Mutating a helical minibinder against a META domain-containing protein

The target is a META domain-containing protein from Flavobacteriaceae. The site is a face of beta strands with adjoining loops and a bit of helix, where an exposed phenylalanine lies among polar and acidic side chains.

Target sequence: MKNLSIFLVLMLSLIACTSDDSDSSMITVEDMAQIRATVSSGNWVVSKYIDSGKDETSDYSGYSFSFNTDGSLVASNPTSTIEGTWSVTNDDSSDDDSADNDVDFNIFFQSPELLNEFTDDWDIVSYSSTRIELKDVSGGDGTTDNLVFEKN

Starting binder, 67 residues: NIIIKILDKIMDILQKIIVILFKIIKIFKKNGISSTITSILTAIFFILQKIYFKVRKKKKEIEKQNQ

This is the structural model for those sequences.
Amino acid sequence: MKNLSIFLVLMLSLIACTSDDSDSSMITVEDMAQIRATVSSGNWVVSKYIDSGKDETSDYSGYSFSFNTDGSLVASNPTSTIEGTWSVTNDDSSDDDSADNDVDFNIFFQSPELLNEFTDDWDIVSYSSTRIELKDVSGGDGTTDNLVFEKN
Amino acid sequence: NIIIKILDKIMDILQKIIVILFKIIKIFKKNGISSTITSILTAIFFILQKIYFKVRKKKKEIEKQNQ
Repeated sequence: MKNLSIFLVLMLSLIACTSDDSDSSMITVEDMAQIRATVSSGNWVVSKYIDSGKDETSDYSGYSFSFNTDGSLVASNPTSTIEGTWSVTNDDSSDDDSADNDVDFNIFFQSPELLNEFTDDWDIVSYSSTRIELKDVSGGDGTTDNLVFEKN
Repeated sequence: NIIIKILDKIMDILQKIIVILFKIIKIFKKNGISSTITSILTAIFFILQKIYFKVRKKKKEIEKQNQ
């Protein structure tokens, strides 16, 4: 029973930290549970999408996103509902030589191509109760992509 | 380019496997199937997803080199 008590204490301490550290400029492993709880509440819209230097935000007008606790990511517009997946993970196997652990916001849509564009292991720039800002920094010196969700 | 076509085929196969695996994991969790089996499938799902992201990034690098 000792291991169960340790898990319960860890779970409680994560919950207790939710209200004090919402403005961190650096995303750490400790933020992972709070980020999951934040995005899984309510519906979200794309407020910014920069793809290879092009602002493509308007292409996603009319889409609403639900980040469900079962790991499904549901994108809806007036005519369709598309299911993808999302997760927040710590990825030690990053290709750069950095020793730090990356916290990734993973998005996966198989189709259509418009939503498949979001498929990536995004870096988290910042988050709040109403806004999640993501960035993709290529391992090469390619373009930087920016994806922002805001709570509707 | 032959390398890009090979990577596209690998990505298509991985996408199909990842989608099917996610659906299986959801069904197993909903029906209360063994947490050990579900945890193993979930680990495989994340490994395949990491591989998919790496292959996608490699394809984009090669596409930039060919421009």

Every structure and outcome here is a computational prediction, and none is measured.

At the start, the binder's first helix lies against target Phe108, Gln110 and the patch around Ser72. Its second helix runs from target Thr85 across to Asn116 and Asp121.

The first mutant carries K26R and K64R, and its predicted grip on the target tightens. In the first helix, Arg26 keeps the lysine's salt bridges to target Asp70 and Glu83. Near the end of the second helix, Lys64 only grazes target Thr143, whereas Arg64 hydrogen bonds to Ser138 and pairs with Asp141. Arginine's broad charged head may explain the gain, though neither mutation is tested alone. Both carry forward.

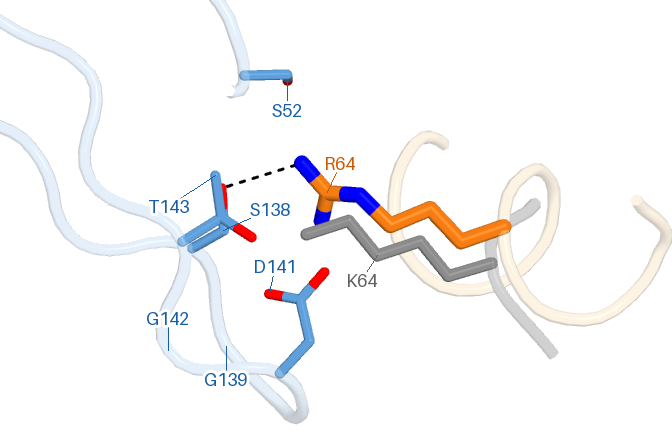
K64R near target Ser138, Asp141 and Thr143, with the old side chain gray, the new one orange and target residues blue. Throughout, dashed lines are the polar contacts of just the one model drawn; the text counts only contacts that most of the models share.

Compared with the best design so far, the mutant with V19A and R56V shows a large loss of predicted affinity. Ala19, in the first helix, hardly reaches target Gln110, where valine rested. In the second helix, Val56 gives up arginine's hydrogen bonds to target Asn116 and the Thr119 backbone. Both replacements appear too short for their partners.

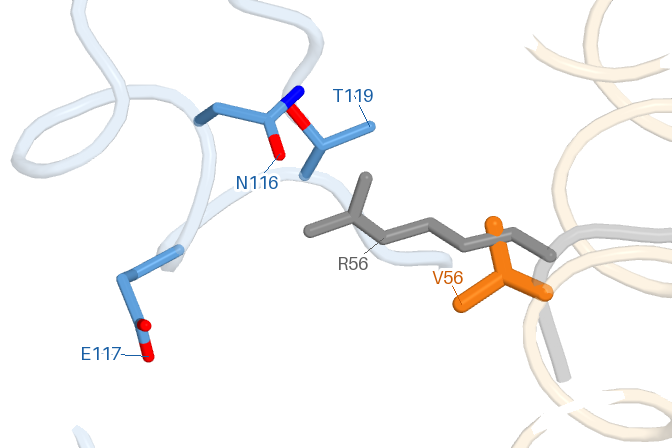
R56V beside target Asn116, Glu117 and Thr119.

Together, R26N and F45Y leave predicted affinity about the same. Asn26 trades the salt bridges for a hydrogen bond to the backbone of target Asp70, while Tyr45, in the second helix, turns a glancing contact with target Thr85 into a hydrogen bond. The effects may cancel, or both may be small. Neither mutation is kept.

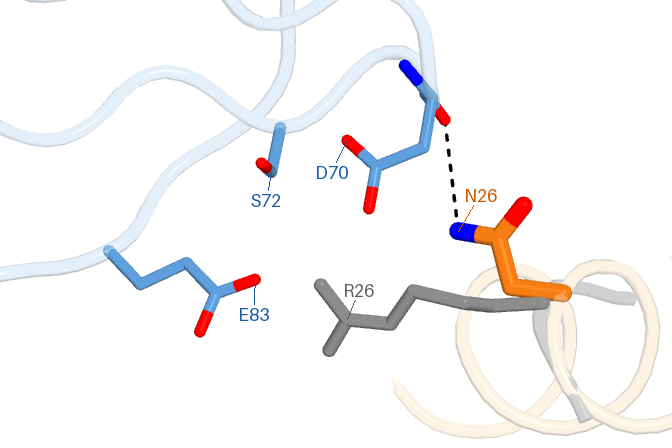
R26N beside target Asp70, Ser72 and Glu83.

The binder is altered by Q15L and F22L, and its modelled grip loosens greatly. In the first helix, Gln15 had rested against target Phe108 and Gln110, and Phe22 had covered target Gly71, Ser72 and Thr85. The mutant cannot be placed reliably, so its contacts are unknown. A flat ring may cover those small residues better than leucine does.

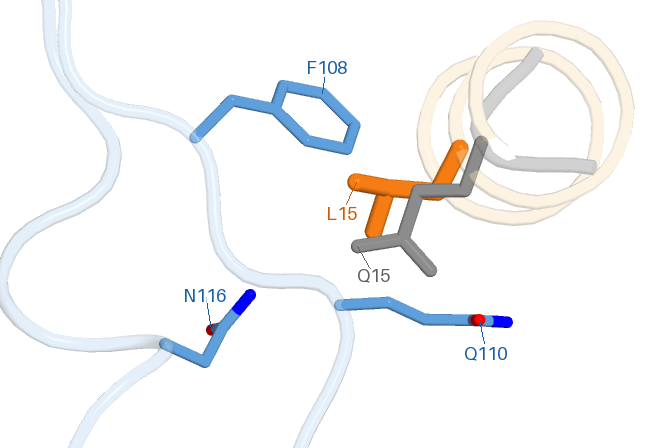
Q15L near target Phe108, Gln110 and Asn116.

Against the best design so far, the binder carrying K16T and F53S shows a steep drop in predicted affinity. Position 16 loses only a faint touch on target Gln110. Phe53, in the second helix, spans target Asn106, Thr119, Asp120 and Asp121, while serine just brushes the aspartates. That lost coverage seems the likelier cause.

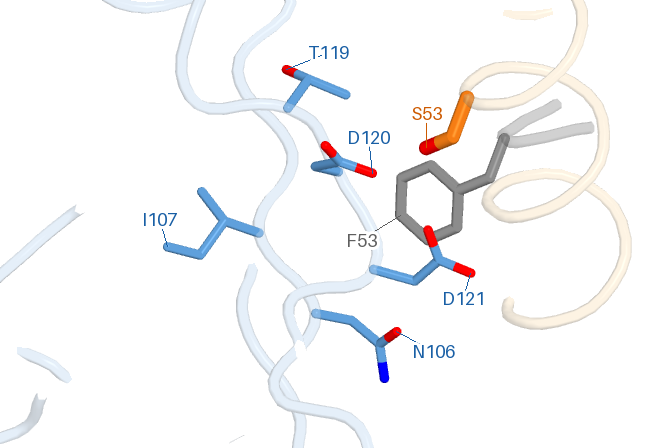
F53S beside target Asn106, Thr119, Asp120 and Asp121.

The Q15E and F53I mutations do not appreciably alter computed affinity. Glu15 sits against target Phe108 and Gln110 as glutamine does. Ile53 loses target Asn106 and Thr119 but stays on Asp120 and Asp121, and binder Lys50 gains salt bridges to target Asp104 and Asp121. A bulky nonpolar side chain at 53 can apparently serve without a ring. The best design so far stands.

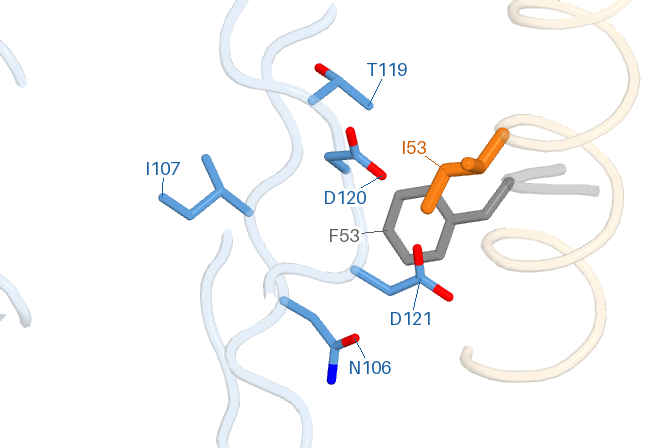
F53I beside target Asn106, Thr119, Asp120 and Asp121.

With I18F and F22T, the predicted hold on the target becomes much weaker. These first-helix positions had supplied an isoleucine against target Phe108 and a ring over Gly71, Ser72 and Thr85. No dependable bound arrangement emerges. Crowding at 18 and lost coverage at 22 are both plausible.

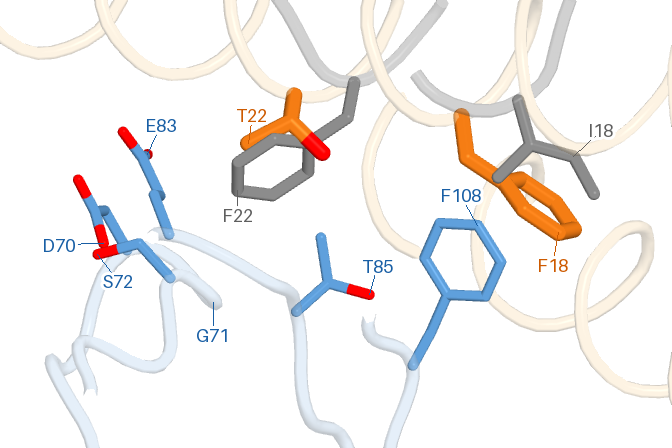
F22T and I18F near target Gly71, Ser72, Thr85 and Phe108.

Relative to the best design so far, the F53M and R56H mutant has far lower predicted affinity. Met53 keeps target Asp120 and Asp121 but leaves Asn106 and Thr119. His56 still hydrogen bonds to target Asn116, yet lacks arginine's bonds to the backbone there and at Thr119. Both positions shed contacts, so this mutant cannot assign the blame.

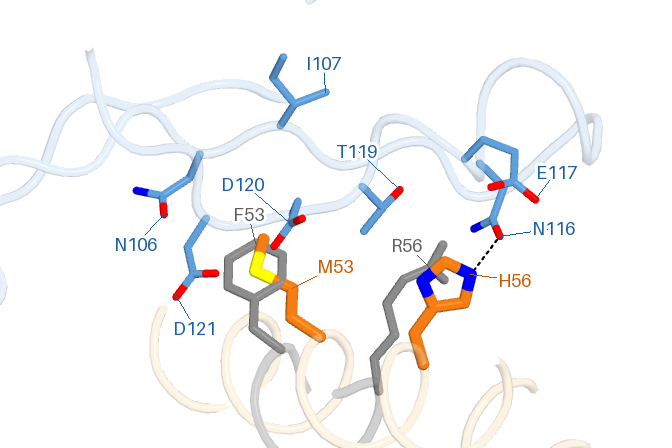
F53M and R56H near target Asn116, Thr119, Asp120 and Asp121.

Introducing Y52R and F53D sharply decreases expected affinity. Tyr52, in the second helix, had lain against target Phe108 and Thr119, with binder Phe53 alongside. The mutant's placement is uncertain. It removes neighbouring rings and would bring a negative charge up to target Asp120 and Asp121, which probably repel it.

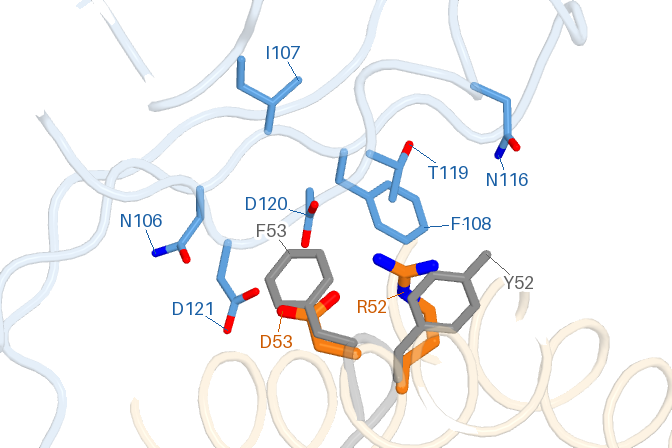
F53D and Y52R, laid onto the earlier design's pose, near target Phe108, Thr119, Asp120 and Asp121.

The binder takes R56V and R64E, and its modelled grip is greatly loosened. The arginines had held target Asn116 and Thr119 at one spot and Ser138 and Asp141 at another. No trustworthy complex is predicted, but valine's side chain cannot hydrogen bond, and Glu64 would likely be repelled by target Asp141.

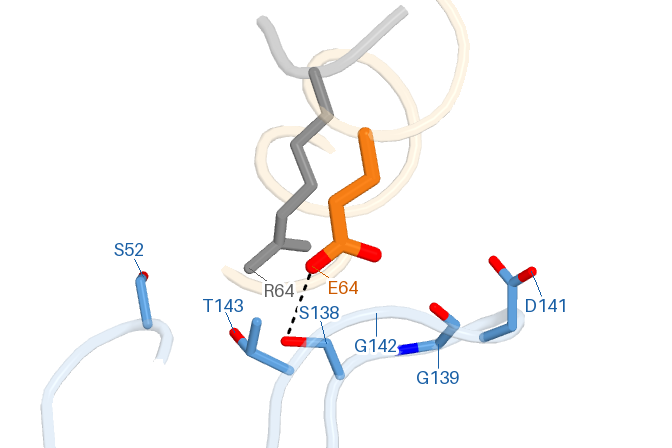
R64E near target Ser138, Asp141 and Thr143.

In comparison to the best design so far, the binder carrying Q15E and I20T gains predicted affinity. Glu15 stays against target Phe108 and Gln110, and position 20, also in the first helix, makes no lasting contact before or after. Binder Val19 now reaches target Phe108, suggesting a subtle settling of the helix, though the mutated residues' own contacts do not explain the gain. Both mutations carry forward.

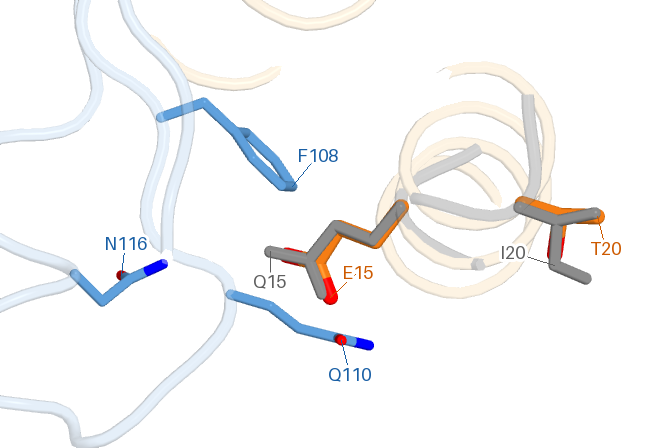
Q15E and I20T with target Phe108, Gln110 and Asn116.

The Q49D and R56Y pair greatly decreases predicted affinity. Gln49, in the second helix, had skimmed target Thr85, Ser87, Asn106 and Phe108, while Arg56 bonded to target Asn116 and Thr119. The mutant finds no convincing position. Aspartate may be unwelcome on this acidic face, and a rigid tyrosine is unlikely to reproduce arginine's bonds.

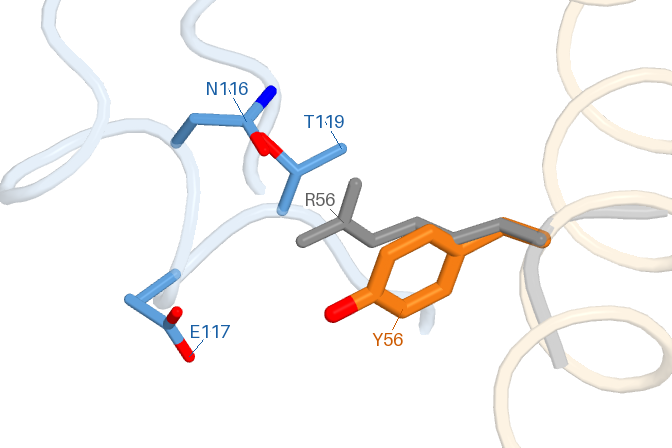
R56Y, laid onto the earlier design's pose, near target Asn116, Glu117 and Thr119.

The binder is changed by V19F and F53K, and its computed hold slackens severely. It now sits differently on the target. Phe19 keeps target Gln110 but loses Phe108, and Lys53 leaves the phenylalanine's patch to hydrogen bond with the backbone of target Glu117 and Thr119. Those new bonds apparently fail to repay the rearrangement.

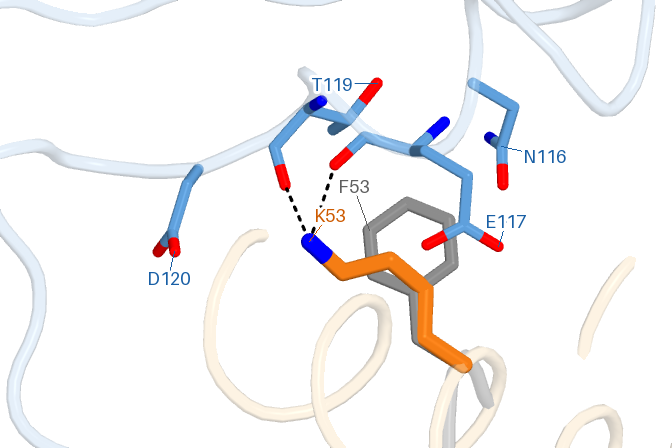
F53K, with the old binder laid onto the new pose, near target Glu117, Thr119 and Asp120.

Set against the best design so far, the F46L and F53M mutant shows a gain in predicted affinity. In the second helix, Leu46 keeps target Thr89 and lets go of Ser87, while Met53 keeps target Thr119, Asp120 and Asp121 and lets go of Asn106. Binder Gln49 and Tyr52 gain hydrogen bonds to target Thr85 and Asn116 respectively, and binder Arg56 shifts from target Thr119 to Glu117. Slimmer side chains may let the helix seat better. The result also suggests that R56H drove the earlier loss alongside F53M. F46L and F53M carry forward.

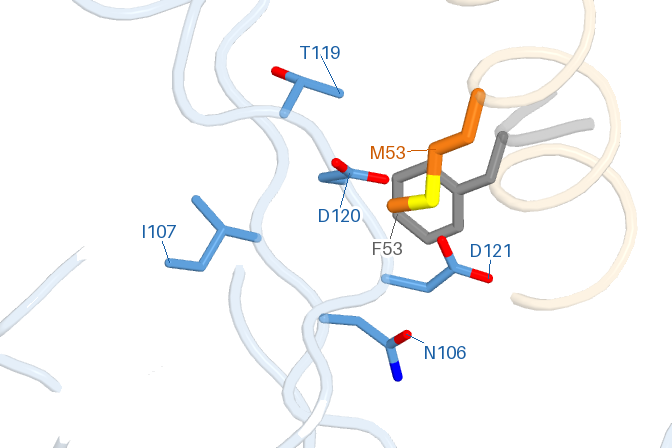
F53M beside target Asn106, Thr119, Asp120 and Asp121.

Within the binder, I2Y and R56H decrease predicted affinity. Position 2, at the start of the first helix, has no stable target contact either way. His56 keeps a hydrogen bond to target Asn116 but loses the bond to its backbone and the salt bridge to Glu117, probably because histidine is shorter and mostly uncharged.

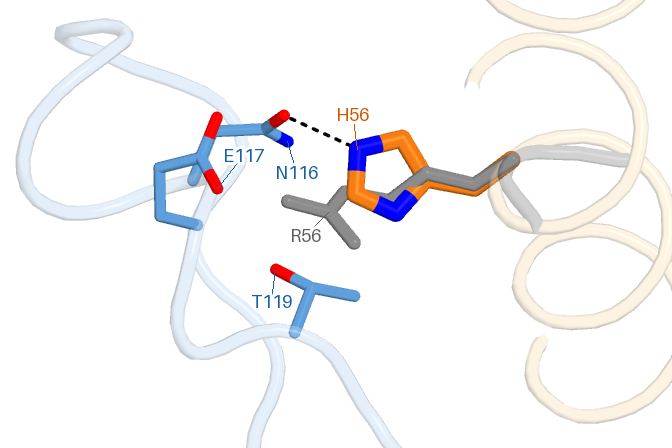
R56H beside target Asn116, Glu117 and Thr119.

The binder receives Q49P and R56K, and its expected grip is much looser. Pro49 loses the hydrogen bond to target Thr85 and may distort the helix. Lys56 retains the bonds to target Asn116 but, despite its charge, loses Glu117. Binder Lys50 also drops its salt bridge to target Asp91. Either mutation could account for much of the loss.

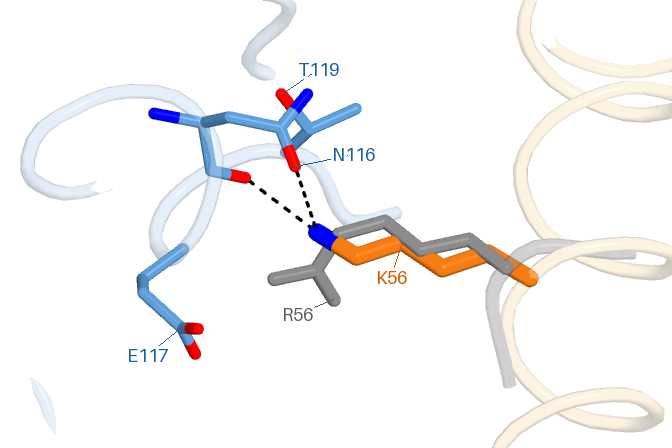
R56K beside target Asn116, Glu117 and Thr119.

Compared with the best design so far, the mutant carrying S35K and R56H shows a large loss of modelled affinity. His56 again keeps only a hydrogen bond to target Asn116. Position 35, early in the second helix, makes no persistent contact as serine or lysine, so the contacts do not explain why this drop exceeds that with I2Y and R56H.

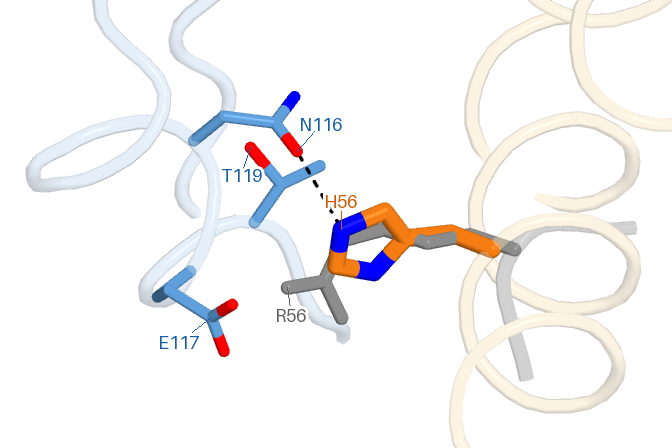
R56H with target Asn116, Glu117 and Thr119.

The I6M and R56H mutations lower predicted affinity. Position 6, in the first helix, stays out of the interface, and His56 once more forfeits the target's Asn116 backbone and Glu117. The same loss recurring with different partner mutations points to histidine as the shared cause.

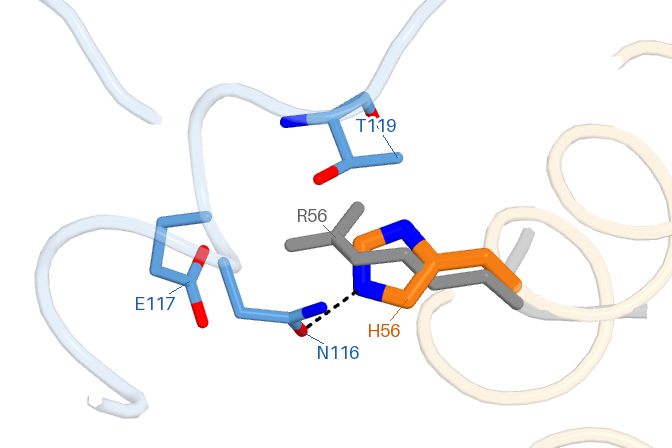
R56H near target Asn116, Glu117 and Thr119.

With E15H and M53R, the binder's predicted grip loosens greatly. Glu15 had lain against target Phe108 and Gln110, and Met53 against target Thr119, Asp120 and Asp121. The modelled complex is too uncertain to give new contacts. Arginine might seem a match for the aspartates, but this result fits a preference for nonpolar bulk at 53, although His15 may contribute.

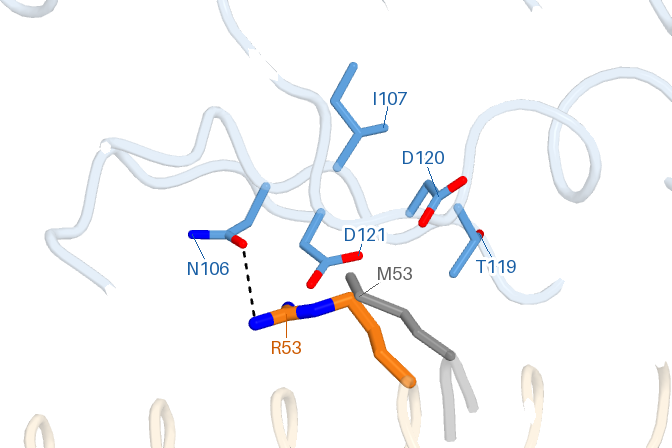
M53R near target Thr119, Asp120 and Asp121.

The best design overall carries Q15E, I20T, K26R, F46L, F53M and K64R, and is predicted to bind far better than the start.

Final sequence: NIIIKILDKIMDILEKIIVTLFKIIRIFKKNGISSTITSILTAIFLILQKIYMKVRKKKKEIERQNQ

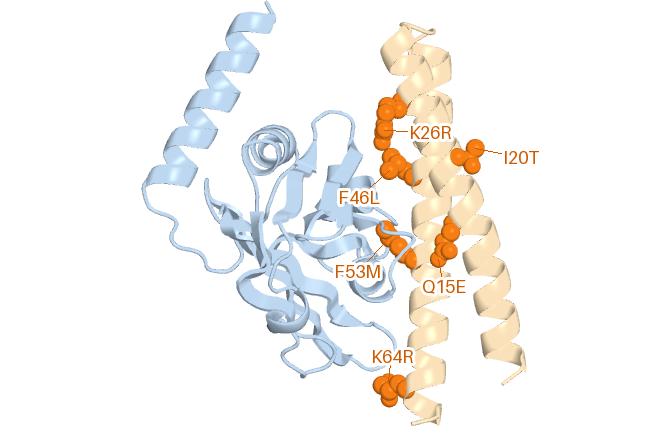
The whole final complex, with the target pale blue, the binder pale orange and the side chains that differ from the start as orange spheres.

The predictions favor a binder that lays nonpolar side chains across this face and meets the surrounding acids with positive charges. Binder Glu15, Ile18, Val19 and Tyr52 gather around target Phe108, and the ring of binder Phe22 covers target Gly71, Ser72 and Thr85. Binder Leu46 rests on target Thr89, and Gln49 hydrogen bonds to target Thr85. Position 53 does best with a sizeable nonpolar residue, whether methionine, phenylalanine or isoleucine. Position 56 favors arginine, which reaches both the Asn116 backbone and Glu117 of the target, and every mutant replacing it loses predicted affinity. Binder Arg26, Lys50, Lys57, Lys60 and Arg64 supply the other salt bridges.

The predictions argue against a small or charged residue at 53, loss of the ring at 22 or 52, alanine or phenylalanine at 19, proline or aspartate at 49, and an acid at 64. Because the mutations come in pairs, this advice is firmest at 53 and 56, where the pattern holds across many partners.